Side-chain substitutions in a minibinder against a Shewanella protein

The target is a DUF1090 domain-containing protein from Shewanella: MLIKYHTYILVFGLVFSGLAWADELATTGCAAKLATINAELAEAKAAGNQHKVAGLEKAYAEVVNHCADDRLAVERLAKVEALEVKLAERQHELTEAIADGKPMDKINKKRQKIAEVESELAKVRAELTQ

The starting design is a 66-residue minibinder: SEEKKRKKRARRMELVRPTIERMIQELIEANGGPGNLDPNDVALVAIRAAFLVEILKADMAAEDDD

Predicted starting complex, target first:
């Protein structure tokens, strides 16, 4: 049994389906917390307890905000990885341009694009350690 | 040309696959093996990979005049 291939299939399947599912799975345990609050809301509404309903609606909003913070952290990690891919692409383009004997103007432009990506990558990496 | 832009986009997306594979391997190594992975950790890796693809698609659209 090749359990790691199930993990690969699940991850690539979610990515290629382009899912609202990805947004719903943004945080560990978030769906469970919201489901618990929704069940308590249903009970409080059935009982006519408007004070408890208001408290549970506030708790629901607080969980949604916490889950949004976790999504932001995942998004920042993905931004670093996107810049690393761009950097690799720019480096390959520079290597090809040199091998093809391109004019120095084109080579220098490609070096400048590499420096720009490296600068942005440094900024985003610094944000992760804050 | 449109064909050059399409080939550049295809090459960039080919670089995405090893990045996603690295994300998965890092999860497996942190767990000490591929068995008994926490489904929530798998879901977070999938979401991270989906954000990566979305960011690169938006960047490719912004770089059309290169």
């Amino acid at each position: 049994m090749l359990i790691k291939y199930h993990t690969y299939i699940l991850v690539f399947g979610l990515v290629f389906s382009g899912l609202a599912w990805a947004d719903e799975l943004a945080t560990t345990g978030c769906a469970a917390k919201l489901a618990t609050i929704n069940a308590e809301l249903a009970e409080a509404k059935a009982a006519g307890n408007q004070h408890k309903v208001a408290g549970l609606e506030k708790a629901y909003a607080e969980v949604v905000n916490h889950c949004a913070d976790d999504r932001l952290a995942v998004e920042r990690l993905a931004k670093v990885e996107a810049l690393e891919v761009k950097l690799a692409e720019r480096q390959h383009e520079l290597t090809e341009a040199i091998a093809d004997g391109k004019p120095m103007d084109k080579i220098n432009k490609k070096r400048q694009k590499i420096a720009e990506v490296e600068s942005e990558l440094a900024k985003v990496r610094a944000e992760l350690t804050q | 040309s449109e064909e050059k832009k399409r080939k550049k986009r295809a090459r960039r997306m080919e670089l995405v696959r090893p990045t996603i594979e690295r994300m998965i391997q890092e999860l497996i190594e942190a767990n000490g093996g591929p068995g008994n992975l926490d489904p929530n950790d798998v879901a977070l890796v999938a979401i991270r990979a989906a954000f990566l693809v979305e960011i690169l698609k938006a960047d490719m659209a912004a770089e059309d005049d290169d």

All structures and binding outcomes described here are computed predictions rather than measurements.

The first trial puts glutamate in place of binder Ile20, which rests against target Phe12, and arginine in place of binder Glu63, which forms salt bridges with target Lys86 and Arg90. The model expects binding to fall and finds no reliable bound arrangement. Charge beside an aromatic ring or repulsion between positive groups could be responsible. The starting design remains the running best.

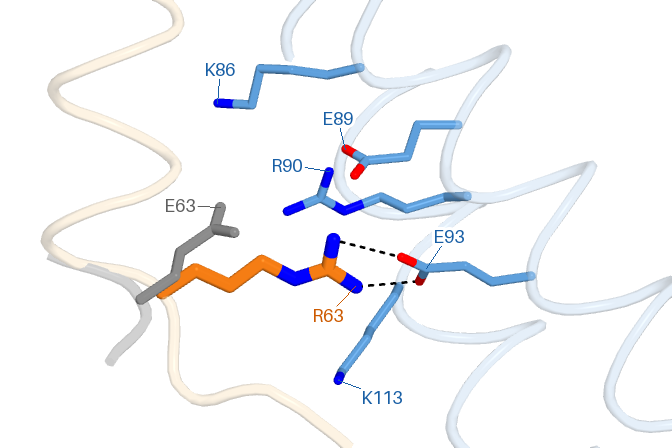
Arginine in place of Glu63 near target Lys86 and Arg90, with the old side chain gray, the new orange and target residues blue. In every panel, a dashed line is a polar contact in that particular model; the text follows the consensus of the predictions, so the two can differ.

Next comes leucine in place of Arg48, which touches target Val74 and pairs with target Glu81. The variant is predicted to bind less strongly than the running best. Its placement is uncertain, plausibly because leucine cannot supply the salt bridge.

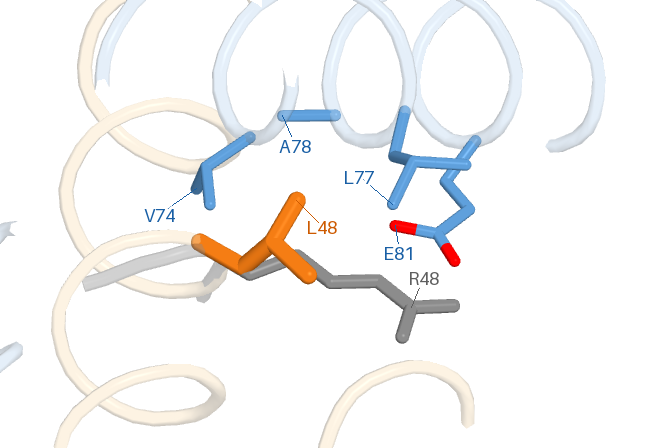
Leucine in place of Arg48, overlaid on the earlier pose, near target Val74 and Glu81.

The third trial has asparagine in place of loop residue Gly35, which grazes target Ile3, and valine in place of Leu44, which brushes target Ala26, Thr27, Thr28 and Val74. The better predicted binder is the running best, and the variant docks unconvincingly. Such faint contacts explain little, although reduced loop flexibility or valine's poorer helix propensity might matter.

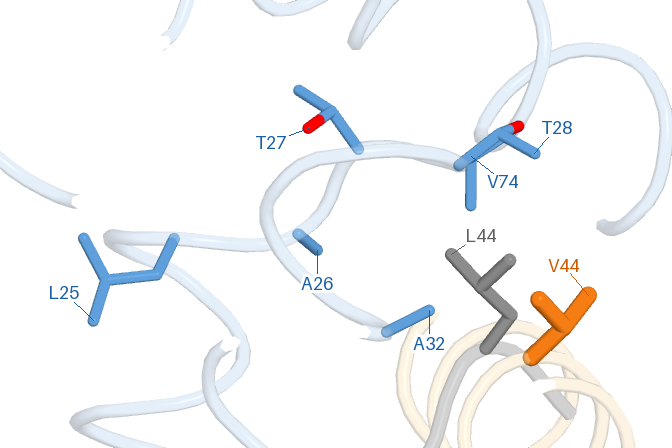
Valine in place of Leu44, near target Ala26, Thr28 and Val74.

With phenylalanine in place of Leu15, which contacts target Val85 and Glu89, and tyrosine in place of Asp66, which has no lasting contact, predicted binding appears unaffected. The phenylalanine meets target Ala88 and Glu89, apparently an even trade, while the tyrosine stays free. As with every tie, the substitutions are not carried forward.

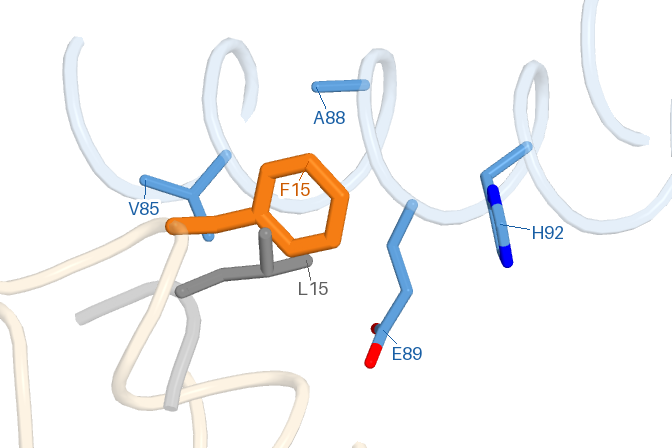
Phenylalanine in place of Leu15, near target Val85, Ala88 and Glu89.

The fifth trial evaluates valine in place of Ile20, against target Phe12, and the modelled binder is about as tight as the running best. Valine keeps that contact, suggesting that a smaller nonpolar side chain suffices.

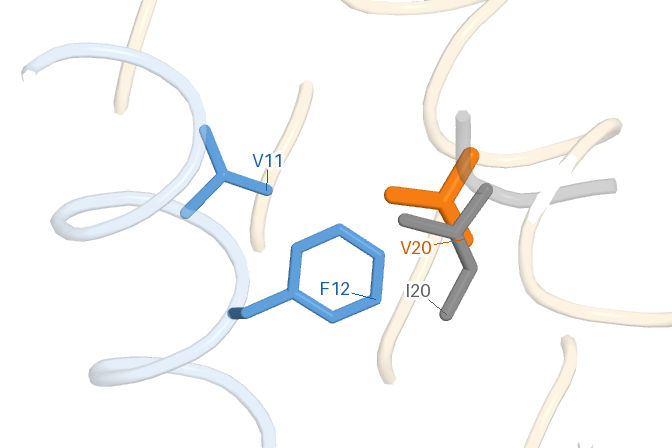
Valine in place of Ile20, near target Val11 and Phe12.

With asparagine in place of Leu52, which lies against target Glu81 and Ala82, the predicted complex weakens. No dependable binding mode emerges, perhaps because a polar amide is costly to bury where leucine sat.

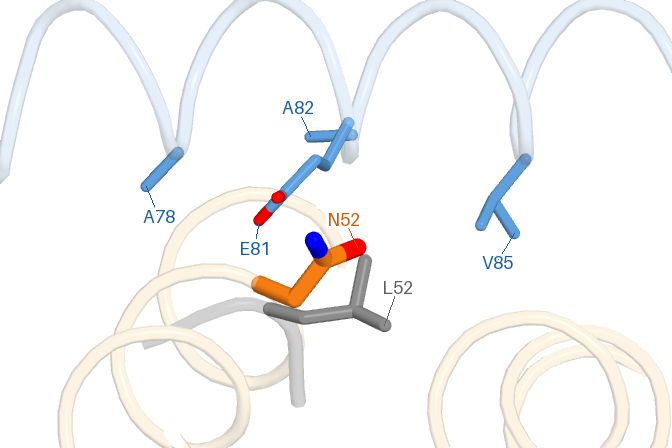
Asparagine in place of Leu52, near target Glu81 and Ala82.

The seventh trial combines methionine in place of Leu15, beside target Val85 and Glu89, with tyrosine in place of Leu56, beside target Ala82, Val85 and Lys86. The model expects binding to hold. Methionine reaches target Ala88 and Glu89, and tyrosine retains target Val85 and Lys86. This packing may compensate for binder Asp59 losing its salt bridge to that lysine.

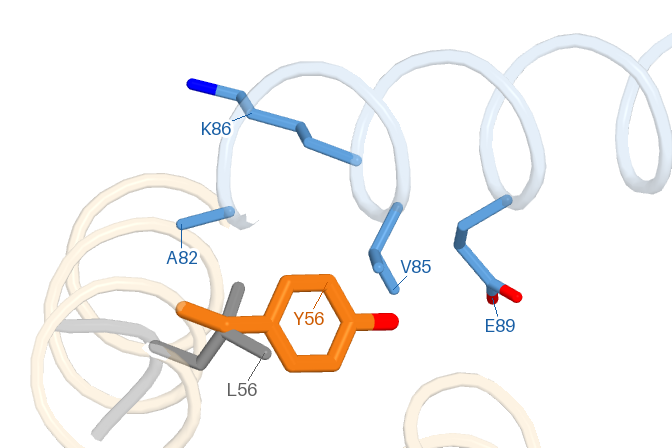
Tyrosine in place of Leu56, near target Ala82, Val85 and Lys86.

Next are arginine in place of Leu44, which only skims the target, and isoleucine in place of Ala46, which touches target Val11 and Leu14. In the prediction, this variant seems to bind about as strongly as the running best. Arginine settles against target Val74 and isoleucine keeps alanine's partners, so the added bulk apparently offers little.

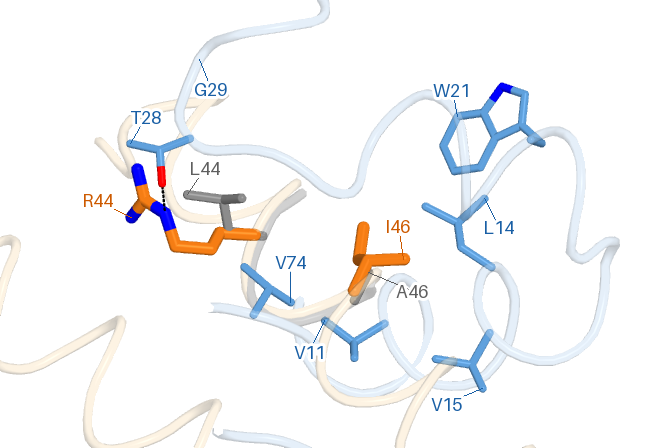
Isoleucine in place of Ala46 and arginine in place of Leu44, near target Val11, Leu14 and Val74.

The ninth trial puts leucine in place of Ile47, which contacts target Ala22 and Ala26 from the binder's second helix. The better predicted binder is the variant, by a large margin, and it becomes the running best. Leucine touches target Ala22, Asp23 and Val74, while binder Asn40 gains target Gly29 and binder Arg48 gains target Leu77. Branching farther from the backbone probably lets the side chain bridge two target helices, and may also favor the binder's own helix.

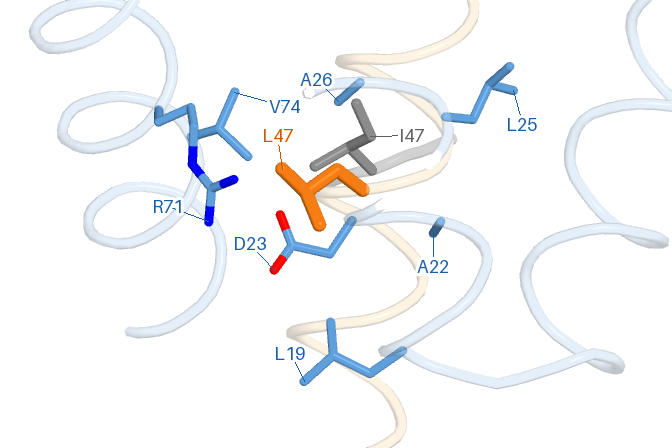
Leucine in place of Ile47, near target Ala22, Asp23 and Val74.

The tenth trial has glutamate in place of Arg12, which pairs with target Glu89 but lies near the like-charged target Arg90, and alanine in place of Ile55, which covers target Ala78, Lys79 and Ala82. Predicted binding appears diminished, and neither is kept. Glutamate finds no steady partner, alanine scarcely reaches target Ala82, and binder Lys8 loses its salt bridge to target Glu93. Lost pairing or lost packing probably outweighs the contacts gained elsewhere.

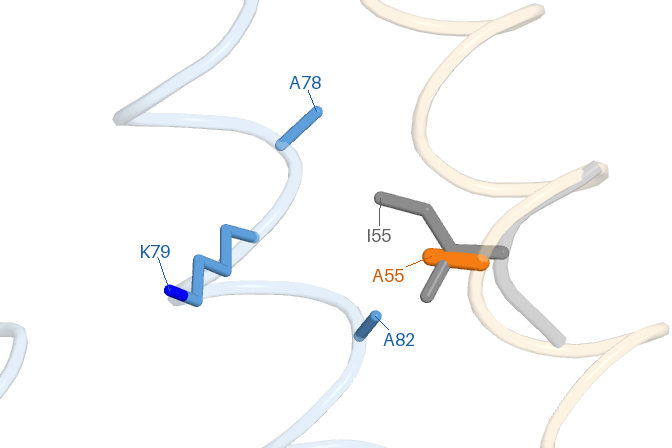
Alanine in place of Ile55, near target Ala78, Lys79 and Ala82.

Histidine in place of Asn40, which touches target Gly29 and Lys33, is evaluated with methionine in place of Val53, which touches target Val15. The computed binder is about as tight as the running best. Both new residues make only glancing contact, possibly offset by a hydrogen bond from binder Gln25 to target Lys4 and by binder Ala49 meeting target Val15.

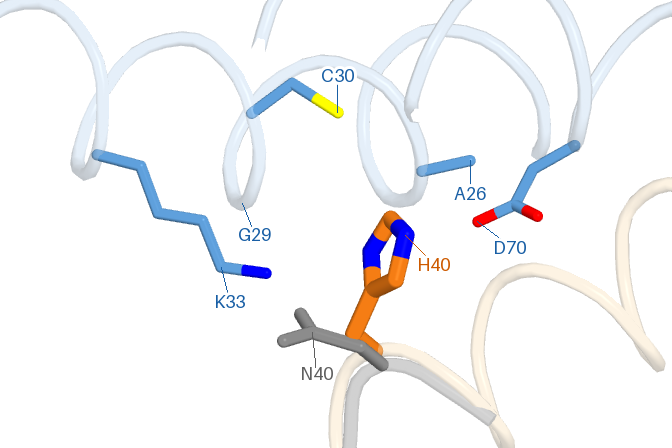
Histidine in place of Asn40, near target Gly29, Cys30 and Asp70.

With arginine in place of Ala43, which sits against target Leu25 and Ala26, the predicted complex stays about as stable as before. Arginine additionally reaches target Thr28, but other contacts are lost, including a salt bridge from binder Arg22 to target Glu81, so the effects may cancel.

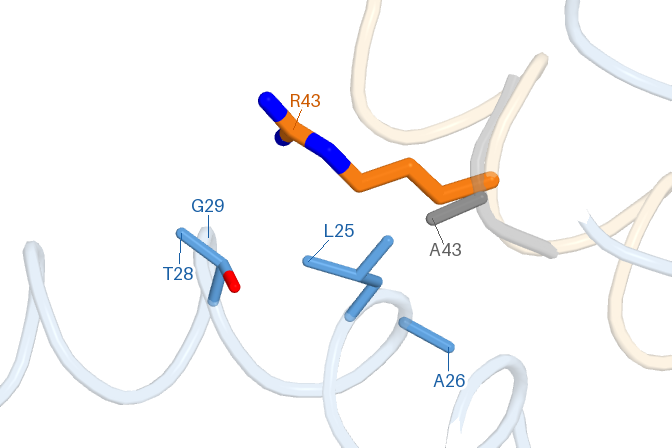
Arginine in place of Ala43, near target Leu25, Ala26 and Thr28.

The thirteenth trial puts tyrosine in place of both Glu21, which contacts target Tyr8 and Phe12, and Asn40, which contacts target Gly29 and Lys33. The model expects binding to rise, and both substitutions enter the running best. Binder Tyr21 keeps the same partners, whereas Tyr40 adds target Cys30, Cys67 and Asp70, hydrogen bonding to the aspartate. A broad ring with a hydroxyl plausibly suits this partly polar site, although this trial alone cannot assign credit.

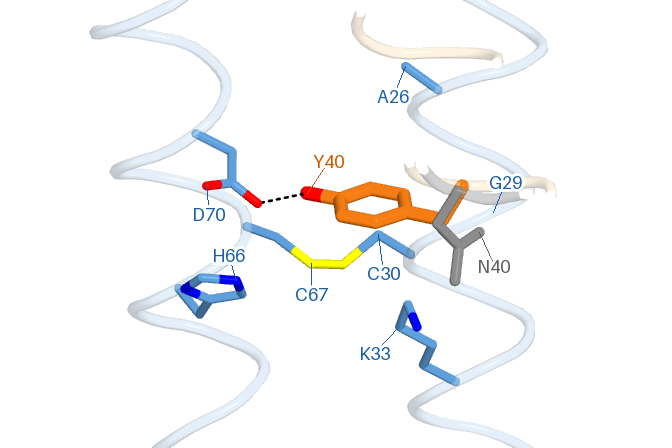
Tyrosine in place of Asn40, near target Cys30, Lys33, Cys67 and Asp70.

Glutamate then returns in place of Tyr21, against target Tyr8 and Phe12. The variant is predicted to bind about as strongly as the running best, which retains Tyr21. Glutamate touches both rings too, and the tie points to binder Tyr40 as the source of the preceding gain.

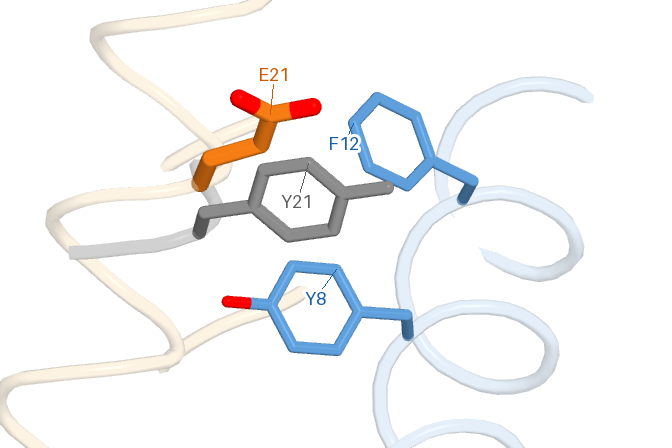
Glutamate in place of Tyr21, near target Tyr8 and Phe12.

The fifteenth trial has leucine in place of Phe51, which contacts target Leu19, Val74, Glu75 and Ala78, and threonine in place of Leu56, which contacts target Ala82 and Val85. The better predicted binder is the variant, which becomes the running best. Leucine keeps all of phenylalanine's partners except target Val74, threonine just grazes target Ala82, and binder Arg12 now lies against target Val85 and Glu89. Smaller side chains may let the helices seat better, but neither substitution is tested alone.

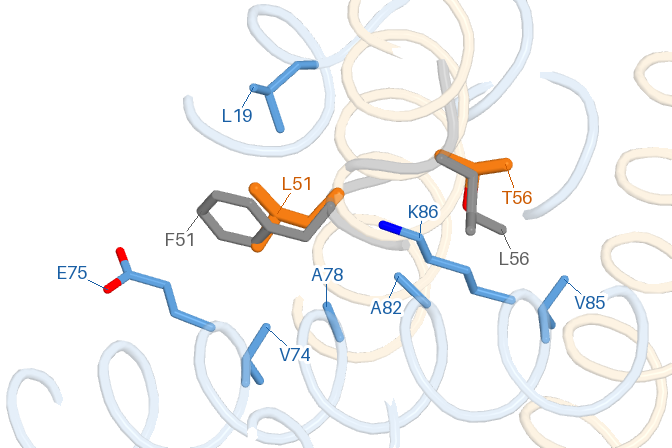
Leucine in place of Phe51 and threonine in place of Leu56, near target Leu19, Glu75, Ala78 and Ala82.

With glutamate in place of Tyr21, beside target Tyr8 and Phe12, and serine in place of Ala43, beside target Leu25 and Ala26, modelled binding appears unaffected. Both positions keep their partners, and serine is probably small enough to fit much as alanine does.

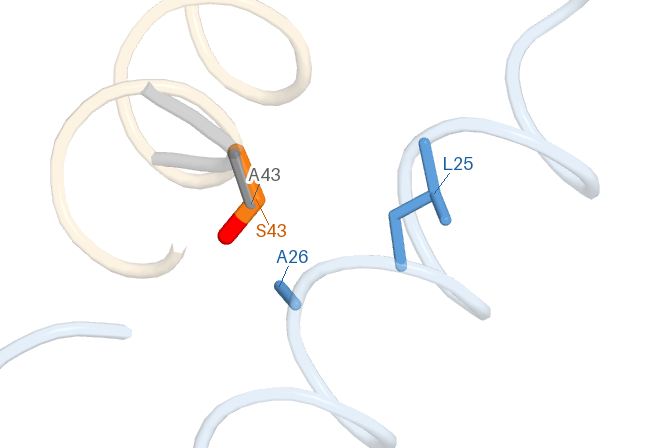
Serine in place of Ala43, near target Leu25 and Ala26.

Lysine in place of Arg11, which leans on target His92, gives a binder expected to be about as tight as the running best. Lysine instead forms a salt bridge with target Glu96, apparently an interaction of similar value.

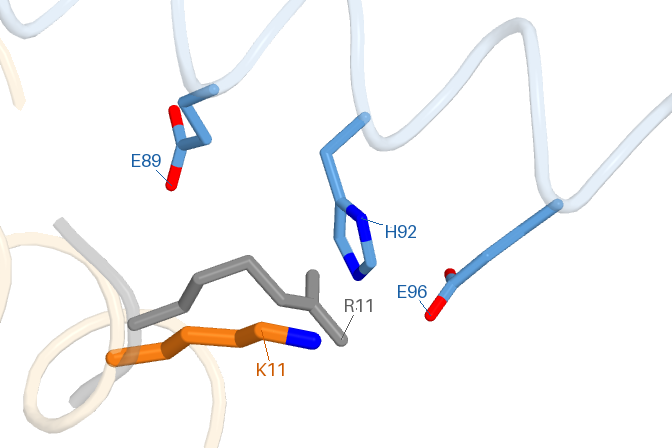
Lysine in place of Arg11, near target His92 and Glu96.

With phenylalanine in place of that same Arg11, next to target His92, the computed complex holds as before. The ring lies against target Glu89 and His92, suggesting that this position does not require a charge.

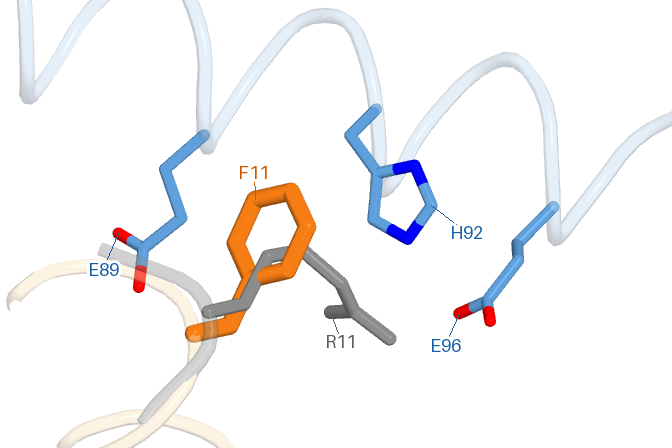
Phenylalanine in place of Arg11, near target Glu89 and His92.

The nineteenth trial joins glutamate in place of Tyr21, against target Tyr8 and Phe12, with glutamate in place of Ala30, which has no stable contact. The model expects binding to hold. Binder Glu21 keeps both aromatic partners and Glu30 stays unengaged, which probably explains the tie.

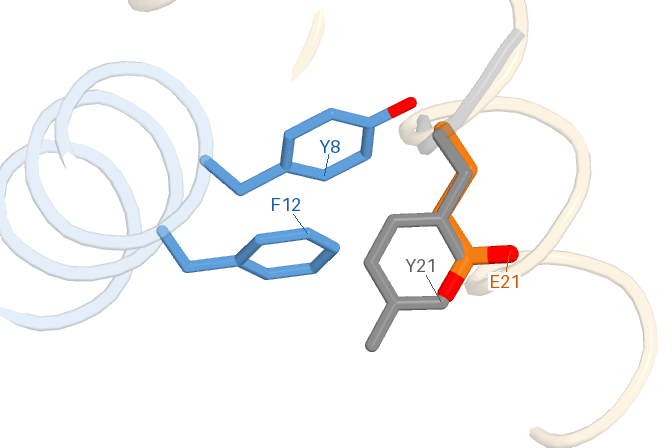
Glutamate in place of Tyr21, beside target Tyr8 and Phe12.

The best design overall carries Tyr21, Tyr40, Leu47, Leu51 and Thr56, and is predicted to bind far better than the start: SEEKKRKKRARRMELVRPTIYRMIQELIEANGGPGNLDPYDVALVALRAALLVEITKADMAAEDDD

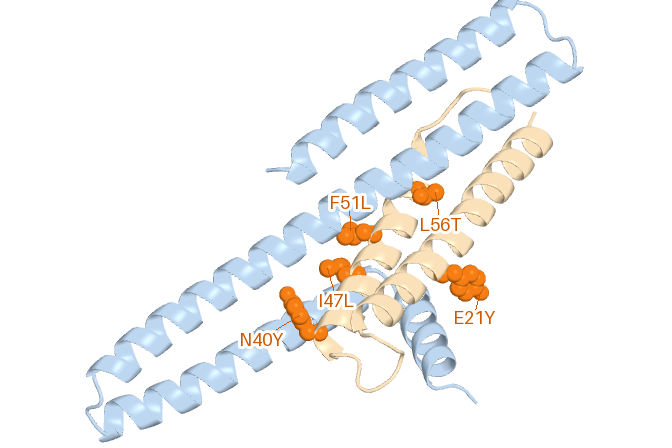
The final complex, with the target pale blue, the binder pale orange and side chains that differ from the start as orange spheres.

The predictions favor a second binder helix with leucine at 47, bridging target Ala22 and Val74, and tyrosine at 40, hydrogen bonding to target Asp70. They also favor Leu51 and Thr56 as a pair, arginine at 48 opposite target Glu81, and nonpolar packing at 52 and probably 55 around target Ala82. On the first helix, isoleucine or valine at 20 suits target Phe12. Binder Lys8, Arg12 and Glu63 supply complementary charges to the target stretch from Lys86 to Glu93, while binder positions 11, 15, 21 and 43 tolerate the alternatives tried.

The predictions disfavor replacing binder Arg48 with leucine or Leu52 with a polar amide. On the less certain evidence of paired substitutions, they also argue against a charge at 20, charge reversal at 12 or 63, shortening Ile55, and combining asparagine at 35 with valine at 44.